# Antibody variants against a carboxymuconolactone decarboxylase-like protein

A lone tryptophan stands out among the charged and nonpolar side chains of a helical site on the target, a carboxymuconolactone decarboxylase-like domain-containing protein from Pseudomonadota. The binder is an antibody Fv, with its heavy chain (HC) and light chain (LC) each numbered sequentially.

Target sequence: MSESREKGRQVVREMLGEEFLGAMDAAAASGGFGADAASLALENAFGDAWARPGLDRRSRSLVTLGMLIAQRTPWEFSNHVRIGLANGLTEKELEEVVLHAIPYVGFPAVSIALKACKDVLGEKVATVQE

Starting design: VH: EVQLVQSGAEVKKPGASVKVSCKASGYTFTDFYHHWVRQAPGQGLEWIGGIDTKFDDIKYRQKFQGRVTMTADTSTSTVYMELSSLRSEDTAVYYCARLWFYTPFVRPDEVRDVWGQGTLVTVSS VL: DVQVTQSPSSLSASVGDRVTITCRSSQSLLGFVGITFRSWYLHKPGKAPQLLIYEASKRASGVPDRFSGSGSGTDFTLTISSLQPEDFATYYCMQHIFGLRTFGQGTKVEIK

Here is the predicted structure of the unmutated complex.
Amino acid sequence: MSESREKGRQVVREMLGEEFLGAMDAAAASGGFGADAASLALENAFGDAWARPGLDRRSRSLVTLGMLIAQRTPWEFSNHVRIGLANGLTEKELEEVVLHAIPYVGFPAVSIALKACKDVLGEKVATVQE
Amino acid sequence: EVQLVQSGAEVKKPGASVKVSCKASGYTFTDFYHHWVRQAPGQGLEWIGGIDTKFDDIKYRQKFQGRVTMTADTSTSTVYMELSSLRSEDTAVYYCARLWFYTPFVRPDEVRDVWGQGTLVTVSS
Amino acid sequence: DVQVTQSPSSLSASVGDRVTITCRSSQSLLGFVGITFRSWYLHKPGKAPQLLIYEASKRASGVPDRFSGSGSGTDFTLTISSLQPEDFATYYCMQHIFGLRTFGQGTKVEIK
Repeated sequence: MSESREKGRQVVREMLGEEFLGAMDAAAASGGFGADAASLALENAFGDAWARPGLDRRSRSLVTLGMLIAQRTPWEFSNHVRIGLANGLTEKELEEVVLHAIPYVGFPAVSIALKACKDVLGEKVATVQE
Repeated sequence: EVQLVQSGAEVKKPGASVKVSCKASGYTFTDFYHHWVRQAPGQGLEWIGGIDTKFDDIKYRQKFQGRVTMTADTSTSTVYMELSSLRSEDTAVYYCARLWFYTPFVRPDEVRDVWGQGTLVTVSS
Repeated sequence: DVQVTQSPSSLSASVGDRVTITCRSSQSLLGFVGITFRSWYLHKPGKAPQLLIYEASKRASGVPDRFSGSGSGTDFTLTISSLQPEDFATYYCMQHIFGLRTFGQGTKVEIK
């Protein structure tokens, strides 16, 4: 296992948890369609980019959320709302990220992101202590 | 033998608390998440929460937040669920389970859950 | 709140019938490189629930090949190609996201 792969696995464990890491490891080891993409995600996205010291994980989440709102990719945006919470973003800060996007991406993209964000925050209230 | 064995049935009054135990055997207790699921009469399965003692990761369904406490004793390989401020709608069979979770080592012949036998908790005035 | 809605709530069928049960989730599931967090369970009175299908379409250990699962977007289905006498039970879908498990309300499959 490469150094990048080991770093990426640890980043995923810390931000997404053991079950998500296990799913990514299984995908990477499957030998099927998408196995190489899962390997590249562990190594390059998480091991090489997210593990870099020059920007903390909280700030990296803010950057990523902004880009995903613009791309109208609600699946990946929802994942990064969860990652943002794990990296210390608050519910209020997530709302501000979505609102801040309005003048740059418009209400249609924001509507998609707002729905995804509300759905994740509803599940956080259901699973996290009050 | 891989198994989960739960404590016996309980009868409680509204407003009381109940603590159900679940003892694991046949595997390394701290390598797995343990979960509690209940079924009230005439109702479906309802996940209550889960606990991972290795990383101190505890999650509860919002409905139970503030009334449920899950703990574990790694020296006895036992998980506990305590539910307080009991109501009649809390009457149910409570299961502990080691639910399947993803692993990098896919073994299709071994993909299964482990469930306890269930514990009936009756809440009546 | 994540909701998983299951239909039908009950059905009557004969041995040999093809049976299809559908679940709909209020949230999109995480579909990273073909992995989905969707499962199907069988539950008979007095017994613990039994895992049938994981990852939307993969059979758990010892599950006969008459059971199959599929999913698209927010919808996923369980199909029993030829119902057997031991298959009369209640079936639950379940989804899992960041450790949170949510069961559907169940489908009771009864003998006609």

All structures here are predicted, and every binding outcome is computed from them rather than measured. The starting design has no reliably modelled position on the target.

## Round 1

The binder with HC Y33F/F55H is a stronger predicted hit than the start. It takes a defined pose, with HC F33 against target E18 and E19, and HC H55 touching and hydrogen-bonding to target E18. Histidine can offer a carboxylate a hydrogen bond that phenylalanine cannot, but this round does not separate the replacements. Both carry forward.

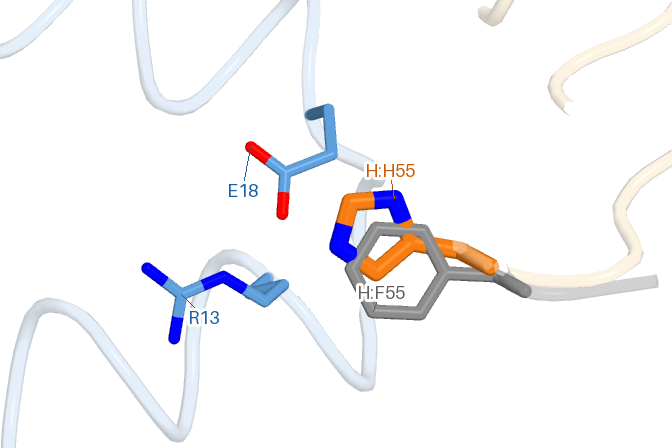
HC F55H near target R13 and E18, with the old side chain gray, the new one orange and target residues blue. The close-ups each come from a single predicted structure, whose polar contacts are dashed; the description keeps to bonds found in a majority of the models.

## Round 2

The binder is changed by LC L30S/F98L, and a large impairment of predicted binding follows. LC L30 has no steady partner beforehand, whereas LC F98 rests on target L16, N79 and R82. The variant cannot be placed reliably, and either replacement could be responsible.

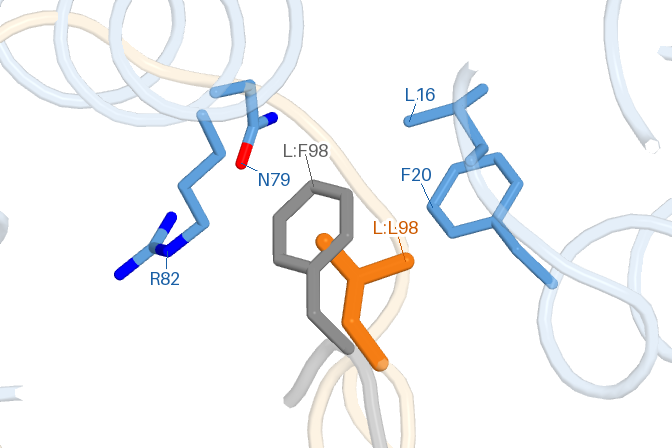
LC F98L with target L16, F20, N79 and R82.

## Round 3

In the HC H55Y/Y102L variant, modelled recognition is poorer than in the best design so far. The pair removes the histidine bonded to target E18 and the HC Y102 ring lying over target G22, A23 and A26, and the pose becomes uncertain. Such small residues plausibly leave a flat surface that suits a ring, though the loss cannot be assigned to one position.

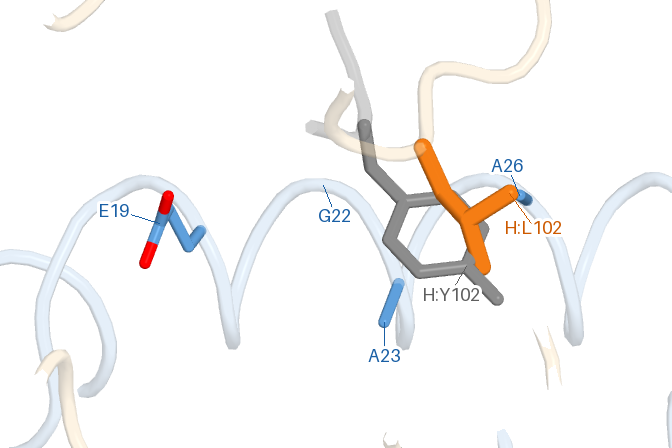
HC Y102L beside target E19, G22, A23 and A26.

## Round 4

Introducing LC L30S alone is expected to lower binding sharply. The leucine, in the first LC binding loop, makes no consistent target contact, yet with serine the pose is no longer dependable. The contacts do not explain this.

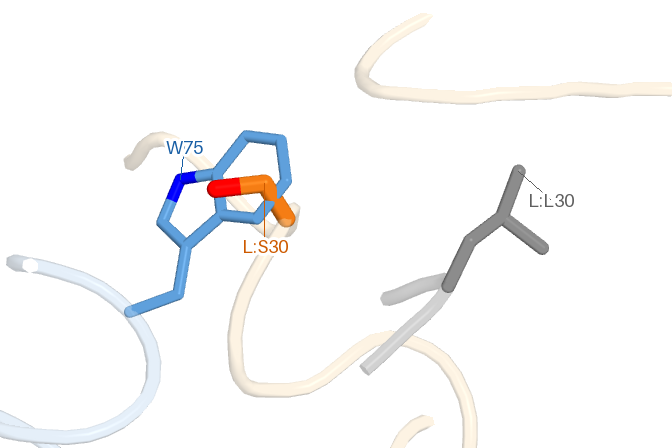
LC L30S near target W75.

## Round 5

The LC F98L variant's predicted affinity sinks far below that of the best design so far. Without the ring that meets target L16, N79 and R82, no clear pose emerges. In this version of the interface, the smaller leucine may provide too little surface to anchor the loop.

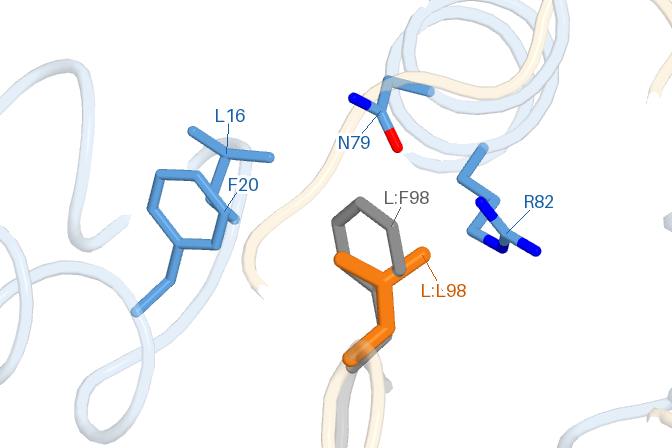
LC F98L shown with target L16, F20, N79 and R82.

## Round 6

Once HC H55D/LC S28L is made, the modelled interaction is severely undermined. Beforehand, HC H55 bonds to target E18 and LC S28 touches target W75; afterwards, the placement is unresolved. Aspartate could repel the glutamate, or leucine could crowd the tryptophan.

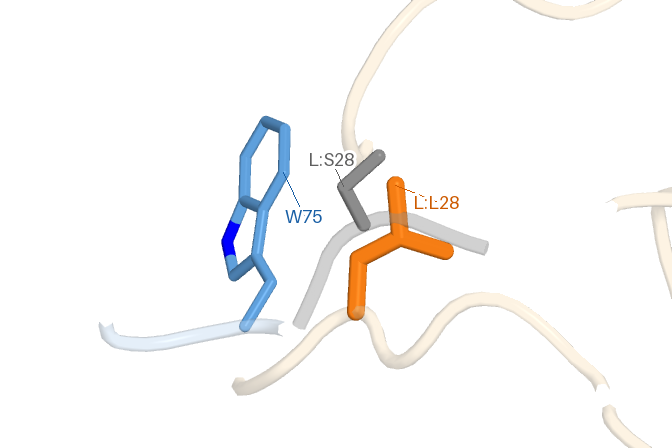
LC S28L next to target W75.

## Round 7

The binder with HC H55F is predicted to be a hit comparable to the best design so far. Phenylalanine gives up the hydrogen bond but lies against target R13 and E18, while LC V33 gains contact with target A37. This variant differs from the start only by HC Y33F, suggesting that this replacement supplies most of the gain in round 1. HC H55 stays.

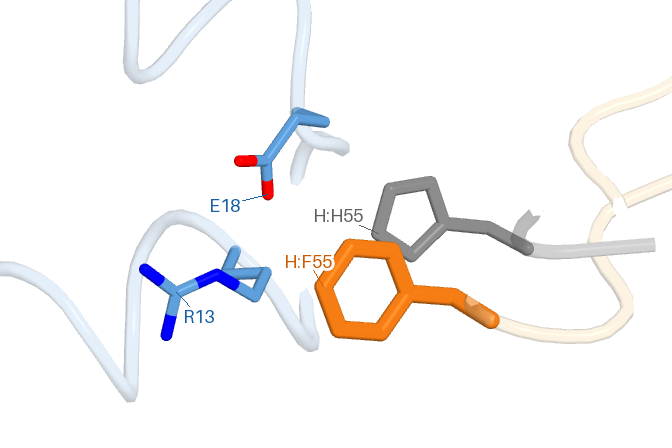
HC H55F with target R13 and E18.

## Round 8

The replacements are LC F32Y/L100F, and computed binding is heavily impaired. Originally LC F32 touches target A41 and LC L100 meets target E123 and V125, but the variant has no trustworthy pose. An added hydroxyl in nonpolar surroundings or a bulkier side chain at LC 100 might each fit poorly.

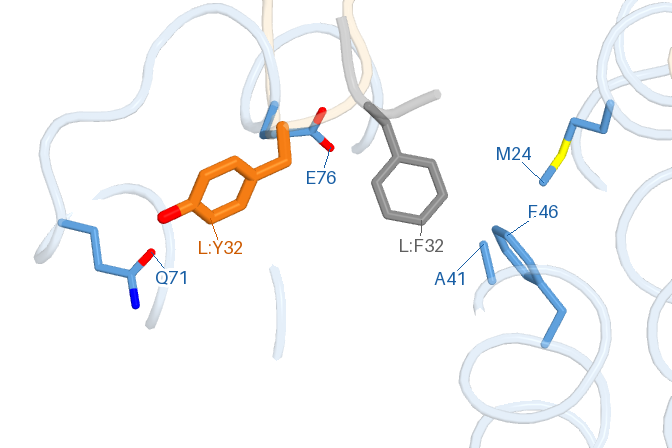
LC F32Y among target M24, A41, F46, Q71 and E76.

## Round 9

In the LC L30S/R38L variant, predicted recognition is greatly improved over the best design so far. The pose shifts, and LC S30 makes a backbone hydrogen bond with target N79, where leucine had no steady contact. Neither arginine nor leucine at LC 38 consistently touches the target.

HC F101 gains target A23, and HC P104 gains target E18 and L21. LC F32 leaves target A41, LC F37 leaves target A23, and LC I97 leaves target R82.

Since LC L30S alone fares badly in round 4, the gain depends on LC R38L, perhaps through a reshaped loop. Whether that replacement would suffice alone is untested. Both carry forward.

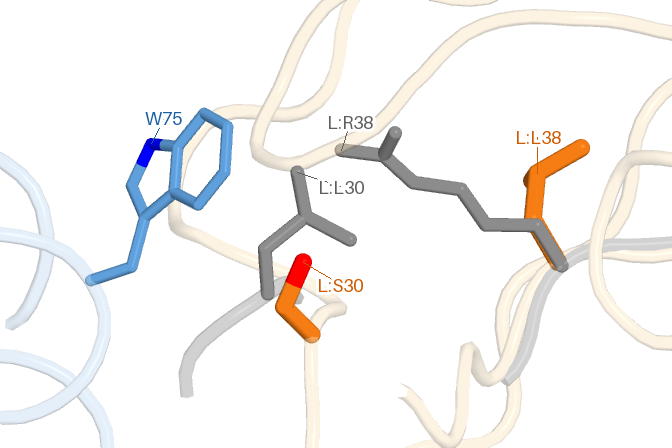
LC L30S/R38L shown with target W75.

## Round 10

Introducing HC T103I/LC I35V is predicted to reduce binding steeply. HC T103 only grazes target E18 and G22, while LC I35 sits on target A23 and M24. The variant has no settled pose. Valine may shorten a useful nonpolar contact, or isoleucine may sit badly beside the glutamate.

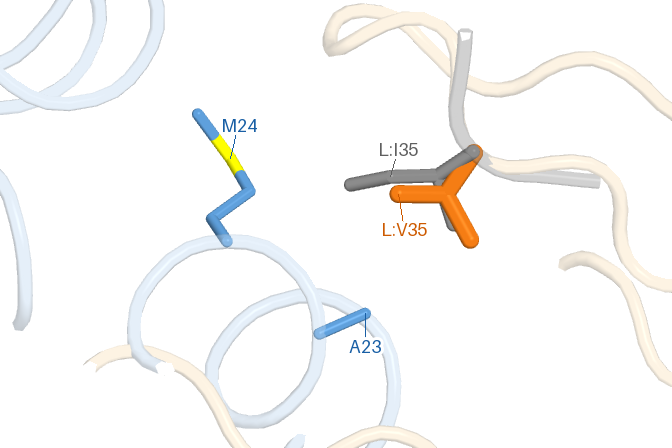
LC I35V beside target A23 and M24.

## Round 11

The HC F101Y/LC R101L variant's computed affinity falls far below that of the best design so far. Both original residues engage target E19: HC F101 lies against it and target A23, and LC R101 forms a salt bridge with it. Losing that charge pair is a plausible reason the pose becomes uncertain, although the new hydroxyl may contribute.

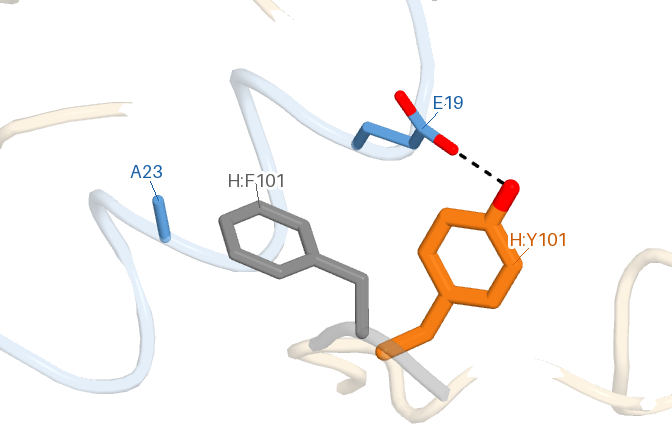
HC F101Y with target E19 and A23.

## Round 12

Once LC F32L/F37L is made, the predicted interaction is greatly weakened. In the best design so far, LC F32 nestles among target L16, F20, F46, E76, H80 and I83, and LC F37 also meets target F20. The variant cannot be positioned with confidence. Leucines probably fill this ring-rich pocket less well, though neither replacement is tested alone.

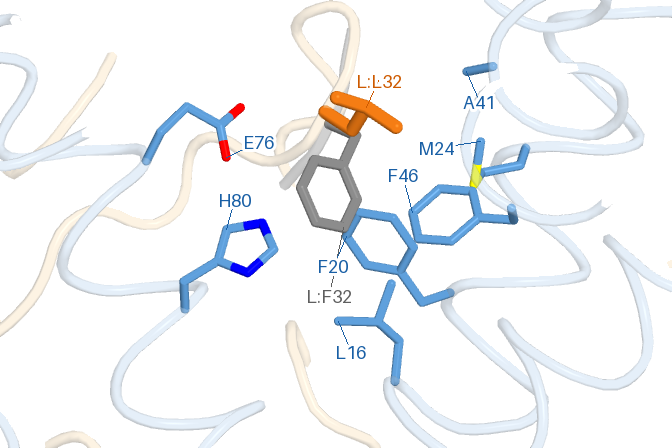
LC F32L among target L16, F20, M24, A41, F46, E76 and H80.

## Round 13

The binder with HC F101Y/LC I35R is a much weaker predicted hit than the best design so far. The contacts of HC F101 with target E19 and A23, and of LC I35 with target A23 and M24, give way to an undefined pose. Arginine seems ill suited to that nonpolar patch, but HC F101Y also appears in round 11 and remains suspect.

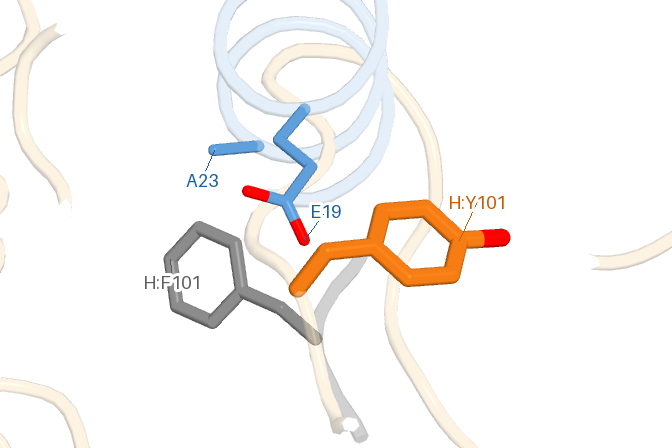
HC F101Y near target E19 and A23.

## Round 14

The binder is changed by HC F33Y/LC I97V, and modelled binding is impaired. HC Y33 keeps the contacts with target E18 and E19, but LC V97 only brushes target F20 and R82, where isoleucine rests against target F20. HC F105 loses target E18, while LC Q27 gains contact with target D119 and a hydrogen bond to its backbone. Looser packing may contribute, as may the tyrosine, given rounds 1 and 7.

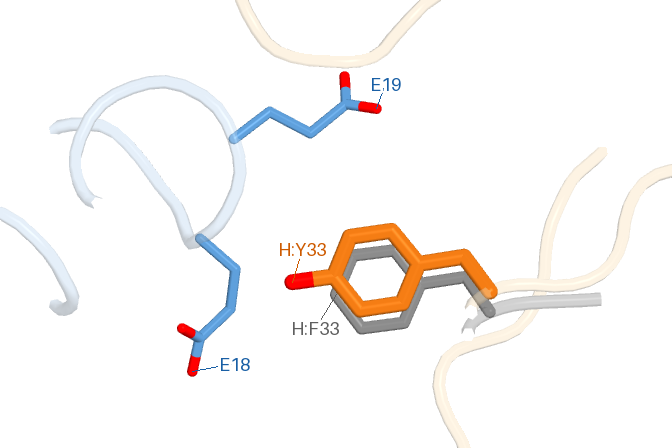
HC F33Y beside target E18 and E19.

## Round 15

Introducing LC I97F/G99D is expected to leave binding about level. LC F97 keeps target F20 and adds target N79, while LC D99 puts a negative charge near target E19, which glycine only skims. LC S30 loses its hydrogen bond, and LC F32 loses target H80 and I83. Gains and costs may cancel, and neither replacement is kept.

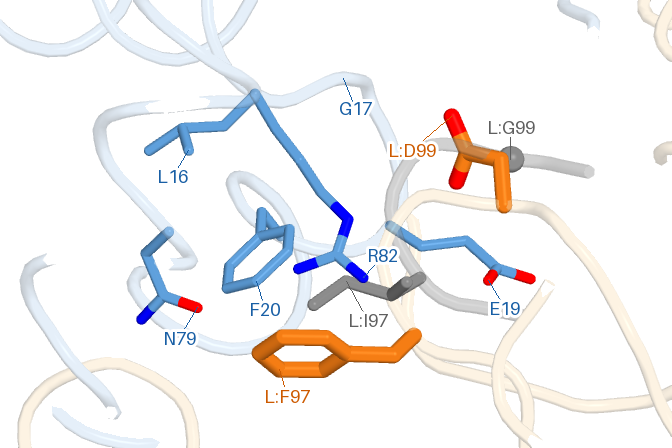
LC I97F/G99D with target L16, G17, E19, F20, N79 and R82.

## Round 16

The LC F98L variant's predicted affinity rises above that of the best design so far. Leucine retains target L16 and R82 but releases target F20. LC Q27 gains target D119, LC S28 makes a backbone hydrogen bond with target R82, and LC F32 reaches target N79.

The same replacement is very costly in round 5. In the shifted pose, a smaller side chain may let the neighbouring loop settle closer to the target. It is kept.

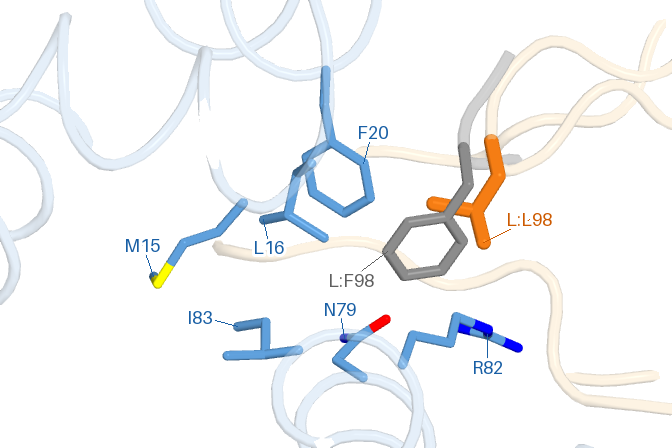
LC F98L among target M15, L16, F20, N79, R82 and I83.

## The best design and what the target wants

The best design overall carries HC Y33F/F55H and LC L30S/R38L/F98L. It has a confidently modelled interface and is predicted to bind far better than the start.

Final design: VH: EVQLVQSGAEVKKPGASVKVSCKASGYTFTDFFHHWVRQAPGQGLEWIGGIDTKHDDIKYRQKFQGRVTMTADTSTSTVYMELSSLRSEDTAVYYCARLWFYTPFVRPDEVRDVWGQGTLVTVSS VL: DVQVTQSPSSLSASVGDRVTITCRSSQSLSGFVGITFLSWYLHKPGKAPQLLIYEASKRASGVPDRFSGSGSGTDFTLTISSLQPEDFATYYCMQHILGLRTFGQGTKVEIK

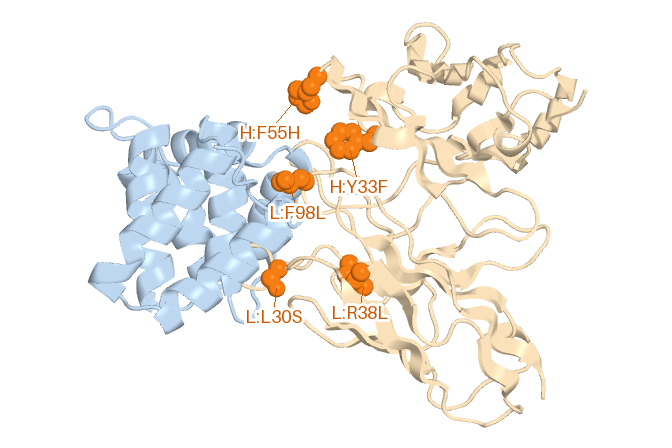
The whole final complex, with the target pale blue, the binder pale orange and side chains that differ from the start as orange spheres.

The predictions favor an aromatic LC F32 in the pocket around target F20, F46 and I83, flanked by nonpolar LC I35 and F37. Small LC S28 and S30 lie against target W75 and make backbone hydrogen bonds with target R82 and N79. LC S30 is favored only alongside LC L38, and LC L98 only once that pair is present.

At target E18 and E19, the favored design offers phenylalanine at HC 33 and HC 101, a positive charge at LC 101, and histidine at HC 55, where phenylalanine does about as well in the earlier pose. HC Y102 covers the small residues further along that target helix.

The predictions lean against shrinking the pocket's rings, adding hydroxyls to interface phenylalanines, removing the salt bridge, charging the nonpolar patch, or placing acids beside the target's glutamates. Most of these cautions rest on paired replacements, so each remains an inference.